Interviewer: How does a small helical binder grip a site where greasy methionines and aromatic rings lie beside loops with polar backbone groups? The target is a YqcC-like domain-containing protein, and the binder is a 72-residue minibinder.

Target sequence: MYQQTQAYLNQLSALLKKHEMWQSTPIEAHKLQSQVPFCHDTMAFDQWLQFVFIETIQQLITLEQPLPRNFAIAPMAEMFLVGKAGAEHVIALLSELDAFLGEAND

Starting binder: SYLVEPLRKQFMFELEALGMPGHLEKRIKAFQDLLEFFMKQQGITDPKEIEKAKKELKKALEKAYKEEKAKQ

Co-folded model of the target and the binder:
């Protein structure tokens, strides 16, 4: 589970970089202190993926802690990334990750 | 609304993985505001329809929170 999850995070990072959705500079620390879902009031969704989602899952892998099982990031990515170039590729990868770590919600 | 379940799952992710600081009531309101934002983005502007969806979300999040606390 950890090895495959790591592979998904690596693919997600590469895909975000390919489509110019990756910030090369650090995010301002105060933006991480949001109490709003996805830090929607302080950062864009692609920044949330980079600085919160990927970092959190990477830390859980590194520390050998339980991975979250029930989440559905792909439907939210569809809503946040409407009209953004390359979004369909990011959404497809997130759909695979959702299926791998959680149950499908049909 | 089809957004209720994805948002419930995000709520649980933020509770479990991020330690969800602050008041439960404020967190629920923030999720309801996001639900309303997405509904309006999709052209759903009827206040009765929005309010119904927000009540549905609130019930789902309160239930999920209570069940999670009962496991501890």
């Amino acid at each position: 589970m950890y090895q495959q999850t790591q592979a998904y995070l690596n693919q997600l990072s590469a895909l975000l970089k390919k489509h110019e959705m990756w910030q090369s500079t650090p995010i301002e620390a105060h933006k991480l202190q949001s109490q709003v879902p996805f830090c929607h009031d302080t950062m864009a969704f692609d920044q949330w993926l980079q600085f919160v989602f990927i970092e959190t899952i990477q830390q859980l892998i590194t520390l050998e802690q339980p991975l979250p099982r029930n989440f559905a990031i792909a439907p939210m990515a569809e809503m946040f990334l409407v009209g953004k170039a390359g979004a369909e590729h990011v959404i497809a990868l997130l759909s695979e990750l959702d299926a791998f770590l959680g149950e499908a919600n049909d | 609304s089809y957004l209720v379940e994805p948002l419930r799952k995000q709520f649980m992710f933020e509770l479990e993985a991020l330690g969800m600081p602050g008041h439960l009531e404020k967190r629920i309101k923030a999720f309801q505001d996001l639900l309303e934002f997405f509904m309006k983005q999709q052209g759903i502007t009827d206040p009765k329809e929005i309010e119904k969806a927000k009540k549905e979300l609130k019930k789902a999040l309160e239930k999920a929170y209570k069940e999670e606390k009962a496991k501890q």

Designer: It has to cover the nonpolar surface without stranding polar groups. Every structure and outcome here is computed, and none is measured.

On the binder's first helix, P6 and L7 meet target M76, Q10 and F13 lie against target W48, and L18 rests on target V52 and T56. On the second, F31 and L34 cover target P37, while binder F38 meets target M79 and F80. Binder E14, R27 and Q41 form hydrogen bonds to the target's backbone.

Interviewer: With that design as the baseline, what do K9E, F31M and Q42F do together?

Designer: The variant is predicted to bind far worse. In the baseline, K9 lies along target N70, F71 and A72, F31 covers target P37, and Q42 touches target M79. Afterward, the binder has no reliable placement. A charge reversal, a lost ring and added bulk arrive together, so the blame can't be divided.

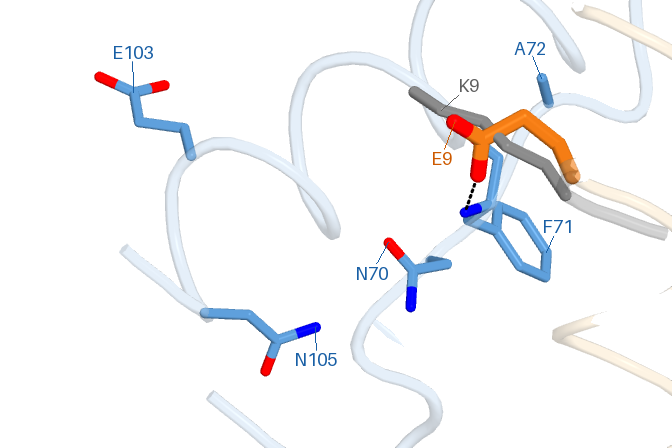
K9E is shown near target N70, F71, A72 and E103, with the old side chain gray, the new one orange and target residues blue. Here and below, any dashes link polar atoms that lie close in one sampled model; the text goes by what most predictions agree on, which may be fewer bonds.

Interviewer: What about E14F alone, on the first helix?

Designer: It underperforms badly in silico. E14 forms a hydrogen bond to the backbone of target F38, which a phenylalanine side chain cannot do, and no convincing complex emerges. The missing polar group, the larger ring or both could be responsible.

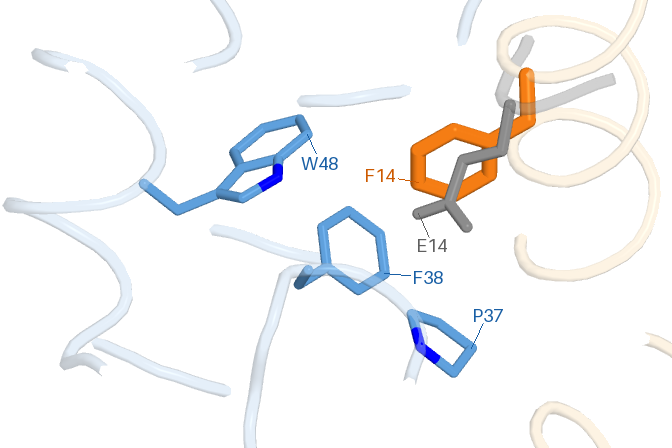
E14F is shown beside target P37, F38 and W48.

Interviewer: And K9R?

Designer: It is predicted to bind about as well, so the baseline stays. Arginine lies against target N70, F71 and A72 just as lysine does. Both offer a long chain with a positive tip, which probably makes them interchangeable here.

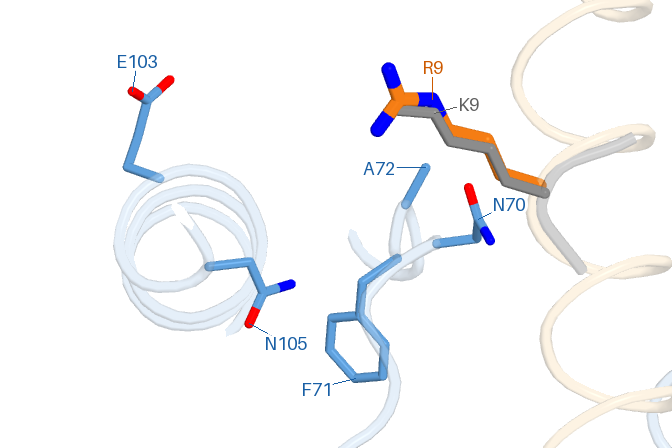
K9R is shown with target N70, F71, A72 and E103.

Interviewer: How does the combination of G22Y, F31V and F38W fare?

Designer: It underperforms by a wide margin in silico. Beforehand, loop residue G22 grazes target Q35, F31 covers target P37, and binder F38 sits against target M79 and F80. The variant finds no dependable pose. Losing glycine's flexibility, shrinking one ring to valine or enlarging the other could each spoil the fit.

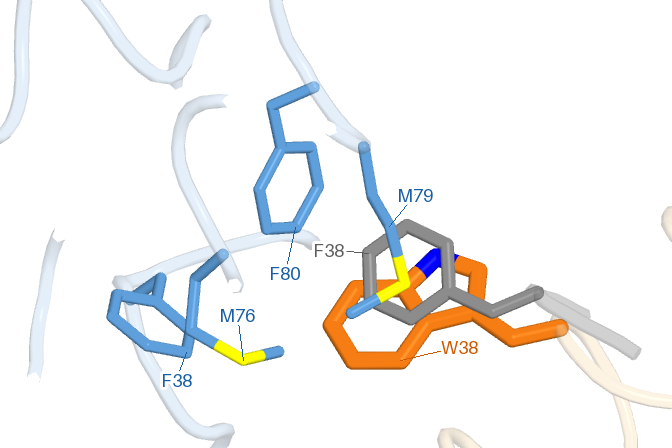
Binder F38W is shown among target F38, M76, M79 and F80.

Interviewer: What happens with F31Y, on the second helix?

Designer: That mutation is predicted to bind worse. Tyrosine still rests on target P37, but binder E14 loses its hydrogen bond to the backbone of target F38. Only a hydroxyl is added, so I infer that it disturbs the nearby polar arrangement.

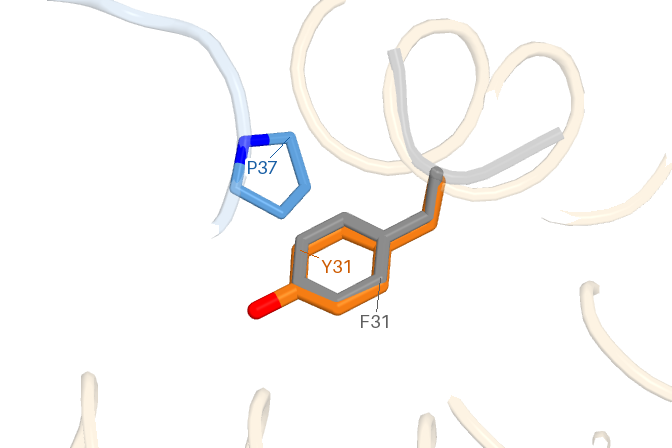
F31Y is shown next to target P37.

Interviewer: Suppose E14P, P21I and F31I come together?

Designer: Predicted binding is far worse. The baseline has E14 bonded to target F38, loop residue P21 brushing target Q35, and F31 on target P37, whereas the variant can't be placed with confidence. Proline tends to break helices and lacks glutamate's carboxylate, making it a suspect, but this step doesn't isolate it.

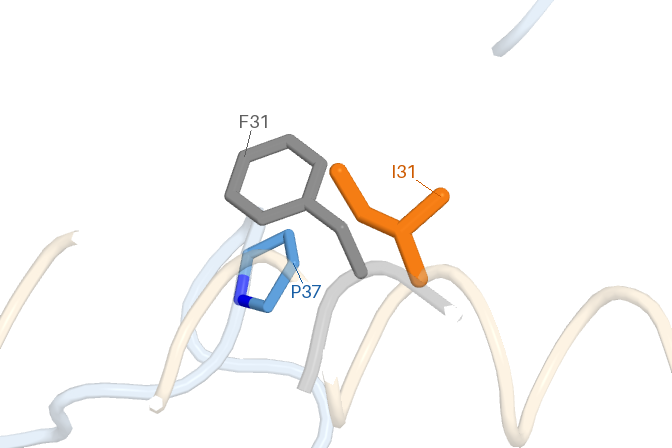
F31I is shown at target P37, with the variant laid onto the earlier design's pose.

Interviewer: What does Q10R do on the first helix?

Designer: It underperforms severely in silico. Q10 nestles against target F38 and W48, and with arginine the docking becomes uncertain. A neutral amide may fit beside those rings where a longer, charged group lacks room or access to water.

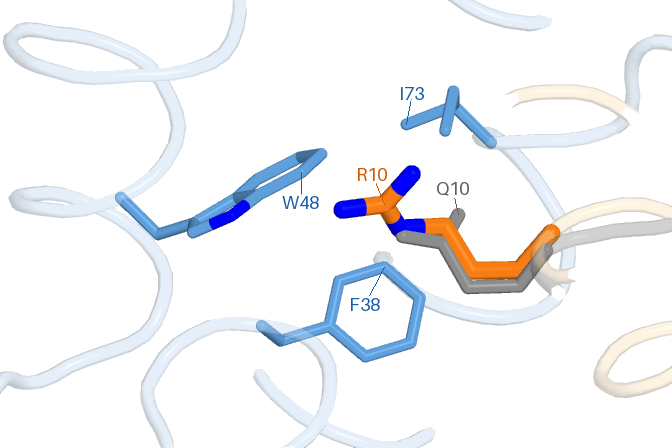
Q10R is shown with target F38, W48 and I73.

Interviewer: How about E5D, F31Y and T45K?

Designer: They are predicted to bind worse than the baseline. Neither helix position 5 nor loop position 45 keeps a lasting contact with the target, before or after. Y31 stays on target P37, and binder E14 again loses its hydrogen bond. This mirrors F31Y alone, so the tyrosine is probably explanation enough.

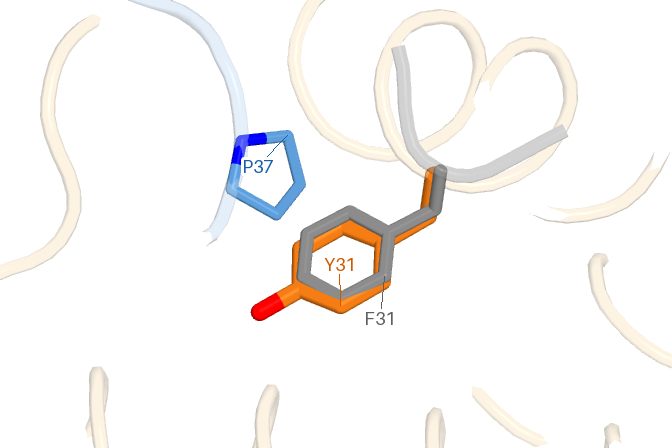
F31Y, from the combined variant, is shown beside target P37.

Interviewer: And L7V, on the first helix?

Designer: In silico, it underperforms heavily. L7 presses against target M76, and the valine variant has no trustworthy binding mode. Valine is shorter, branches closer to the backbone and is less comfortable in helices. Being hydrophobic apparently isn't sufficient here.

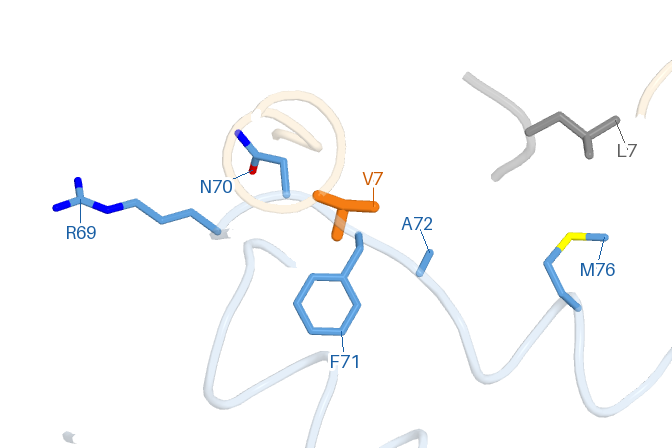
L7V is shown with target N70, F71, A72 and M76, with the variant laid onto the earlier design's pose.

Interviewer: What comes of F31L?

Designer: It is predicted to bind far worse. Leucine still touches target P37, and binder E14, R27 and A30 now pack against that proline too, while binder L34 loses its hold on it. New contacts need not mean a better fit. Aromatic faces stack well against proline rings, and the rearrangement seems a poor substitute.

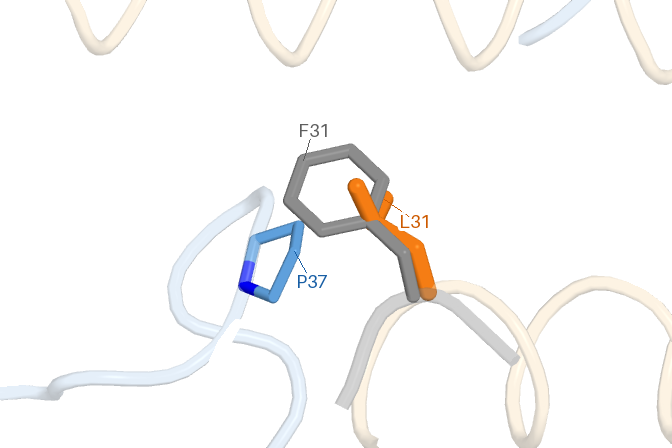
F31L is shown against target P37.

Interviewer: What about Q41N, further along the second helix?

Designer: It comes out roughly level in silico and isn't kept. Q41 forms a hydrogen bond to the backbone of target M79, while the shorter asparagine makes no consistent contact. That bond seems to contribute little, perhaps because water can replace it.

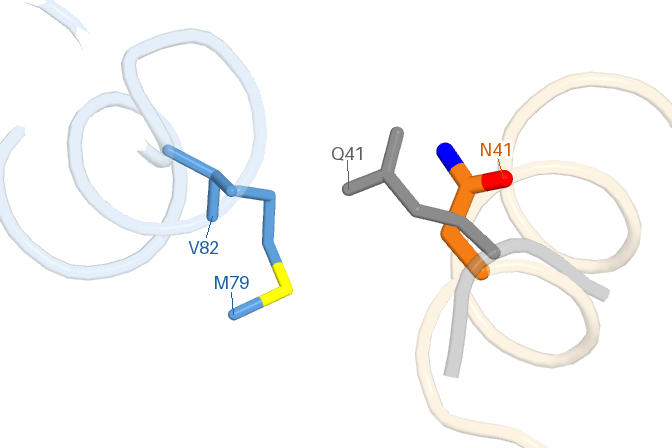
Q41N is shown near target M79 and V82.

Interviewer: How do Y2L, E14W and G22S perform?

Designer: Together they underperform greatly in silico. Loop residues Y2 and G22 only skim target M79 and Q35, respectively, while E14 bonds to the backbone of target F38. No clear pose survives the change. The resemblance to E14F points toward tryptophan, though the other mutations may contribute.

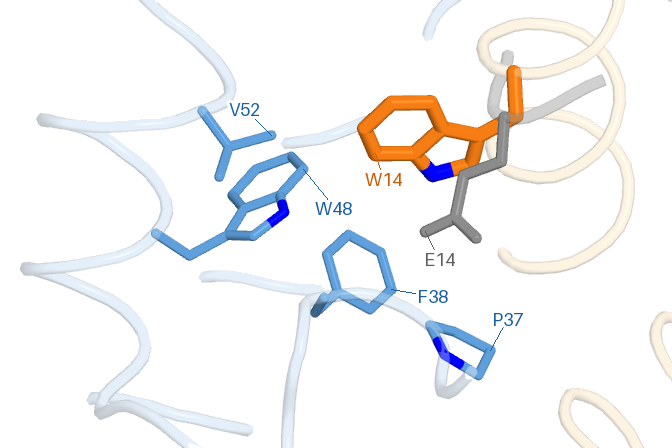
E14W is shown among target P37, F38, W48 and V52.

Interviewer: What does F37K do on the second helix?

Designer: It outperforms the starting design in silico and becomes the baseline. Either side chain only grazes target H40, and binder R27 stops packing against target Q35, so the contacts don't explain the gain. Possibly lysine suits a position where a greasy ring has little target surface to cover.

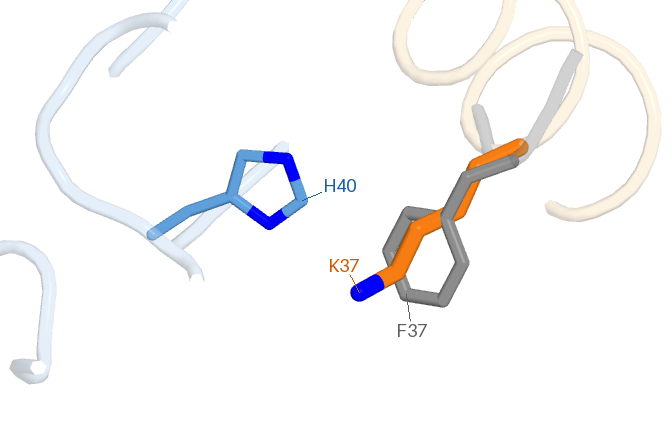
F37K is shown beside target H40.

Interviewer: On that background, what about E16R in the first helix?

Designer: Predicted binding is better, and the mutation is carried forward. Neither residue touches the target steadily, and binder F13 loses a contact with target F71. Swapping negative for positive charge might help through longer-range electrostatics, but the contacts offer no direct explanation.

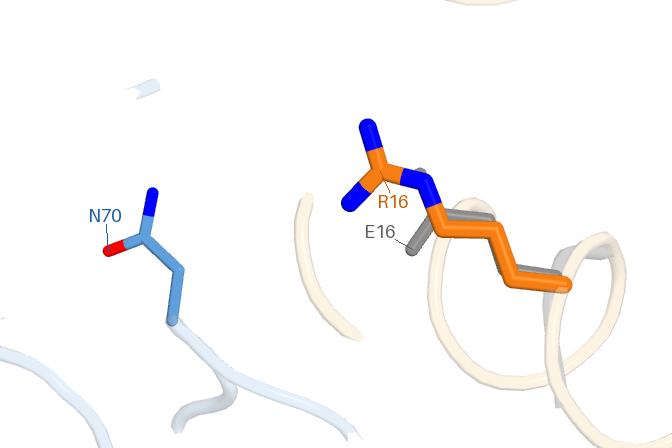
E16R is shown with target N70.

Interviewer: And the binder's F38I?

Designer: It underperforms the baseline in silico and is set aside. In this baseline, phenylalanine spans target M76, M79 and F80, whereas isoleucine reaches only F80. Binder Q41 and Q42 also let go of target M79. Binder Y2, F13 and K37 gain packing against target M79, F71 and H40, respectively, without making up the loss. The broad ring seems better suited to bridging those methionines.

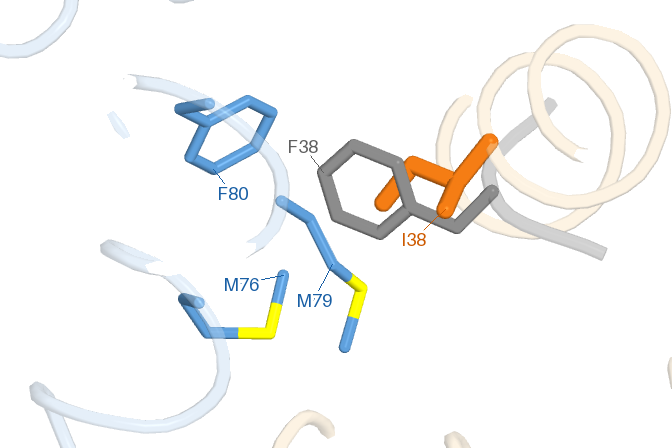
Binder F38I is shown with target M76, M79 and F80.

Interviewer: What happens with Y2F, K9R and M20K?

Designer: This variant is predicted to bind better, so all three join the baseline. Position 2 brushes target M79 with either ring. R9 keeps target N70 and F71 and recovers target A72, which K9 no longer covers by this step. Binder F13 regains target F71.

In the loop, M20 has no regular partner, but K20 forms a hydrogen bond to the backbone of target S34. Lysine is a good donor for a backbone carbonyl, and K9R alone is neutral in the starting design, so that bond is a plausible contributor. Still, no variant isolates it.

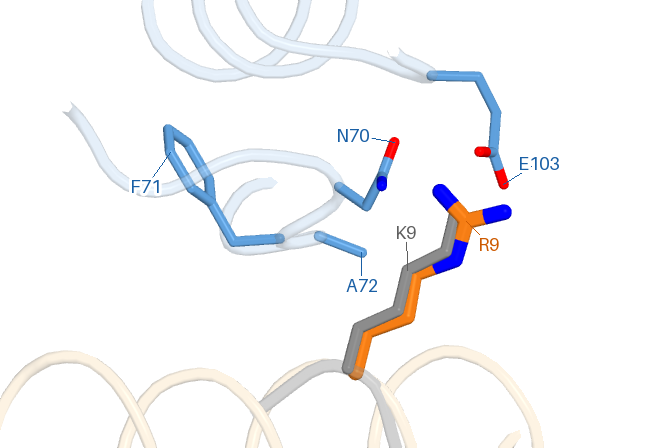
K9R, from the combined variant, is shown with target N70, F71, A72 and E103.

Interviewer: What about F13E, R16D and L18I, all on the first helix?

Designer: They underperform drastically in silico, leaving the baseline unchanged. F13 sits among target W48, F53, P68 and F71, L18 meets target V52 and T56, and R16 has no stable contact. The variant yields no credible complex. Putting a carboxylate in that nonpolar pocket is probably costly, but the charge reversal at 16 and altered branching at 18 may also matter.

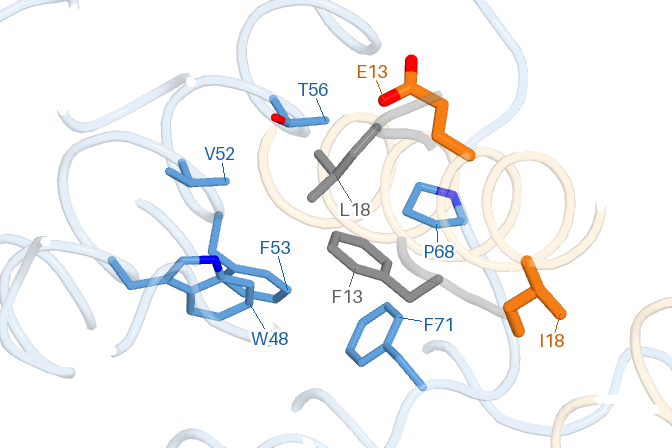
F13E and L18I are shown with target W48, V52, F53, T56, P68 and F71, with the variant laid onto the earlier design's pose.

Interviewer: Which design comes out best overall?

Designer: The one carrying Y2F, K9R, E16R, M20K and F37K. It is predicted to bind far better than the start, with a confidently modelled interface.

Final binder: SFLVEPLRRQFMFELRALGKPGHLEKRIKAFQDLLEKFMKQQGITDPKEIEKAKKELKKALEKAYKEEKAKQ

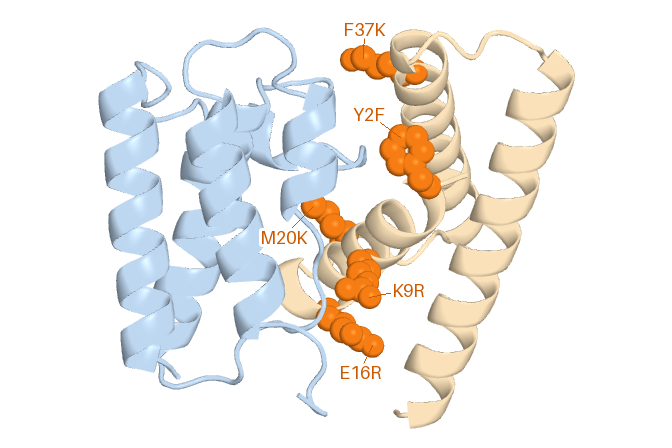
The whole final complex is shown with the target pale blue, the binder pale orange and side chains that differ from the start as orange spheres.

Interviewer: So what does this target want from a binder?

Designer: The predictions favor a closely fitted nonpolar core: leucine at 7 against target M76, phenylalanine at 31 on target P37, and phenylalanine at 38 across target M76, M79 and F80. Binder F13 fills the aromatic pocket by target W48, with P6, L18 and L34 extending the packing, though none of these four is changed alone.

Among polar residues, they favor neutral glutamine at 10 and glutamate at 14, bonded to the backbone of target F38. Position 9 accepts lysine or arginine, and the bond from binder Q41 appears dispensable. Outside the core they favor positive side chains at 16 and 37, and possibly lysine at 20 reaching target S34.

They argue against shortening 7, putting arginine at 10 or an aromatic ring at 14, adding a hydroxyl at 31, and trading the rings at 31 or 38 for aliphatic chains.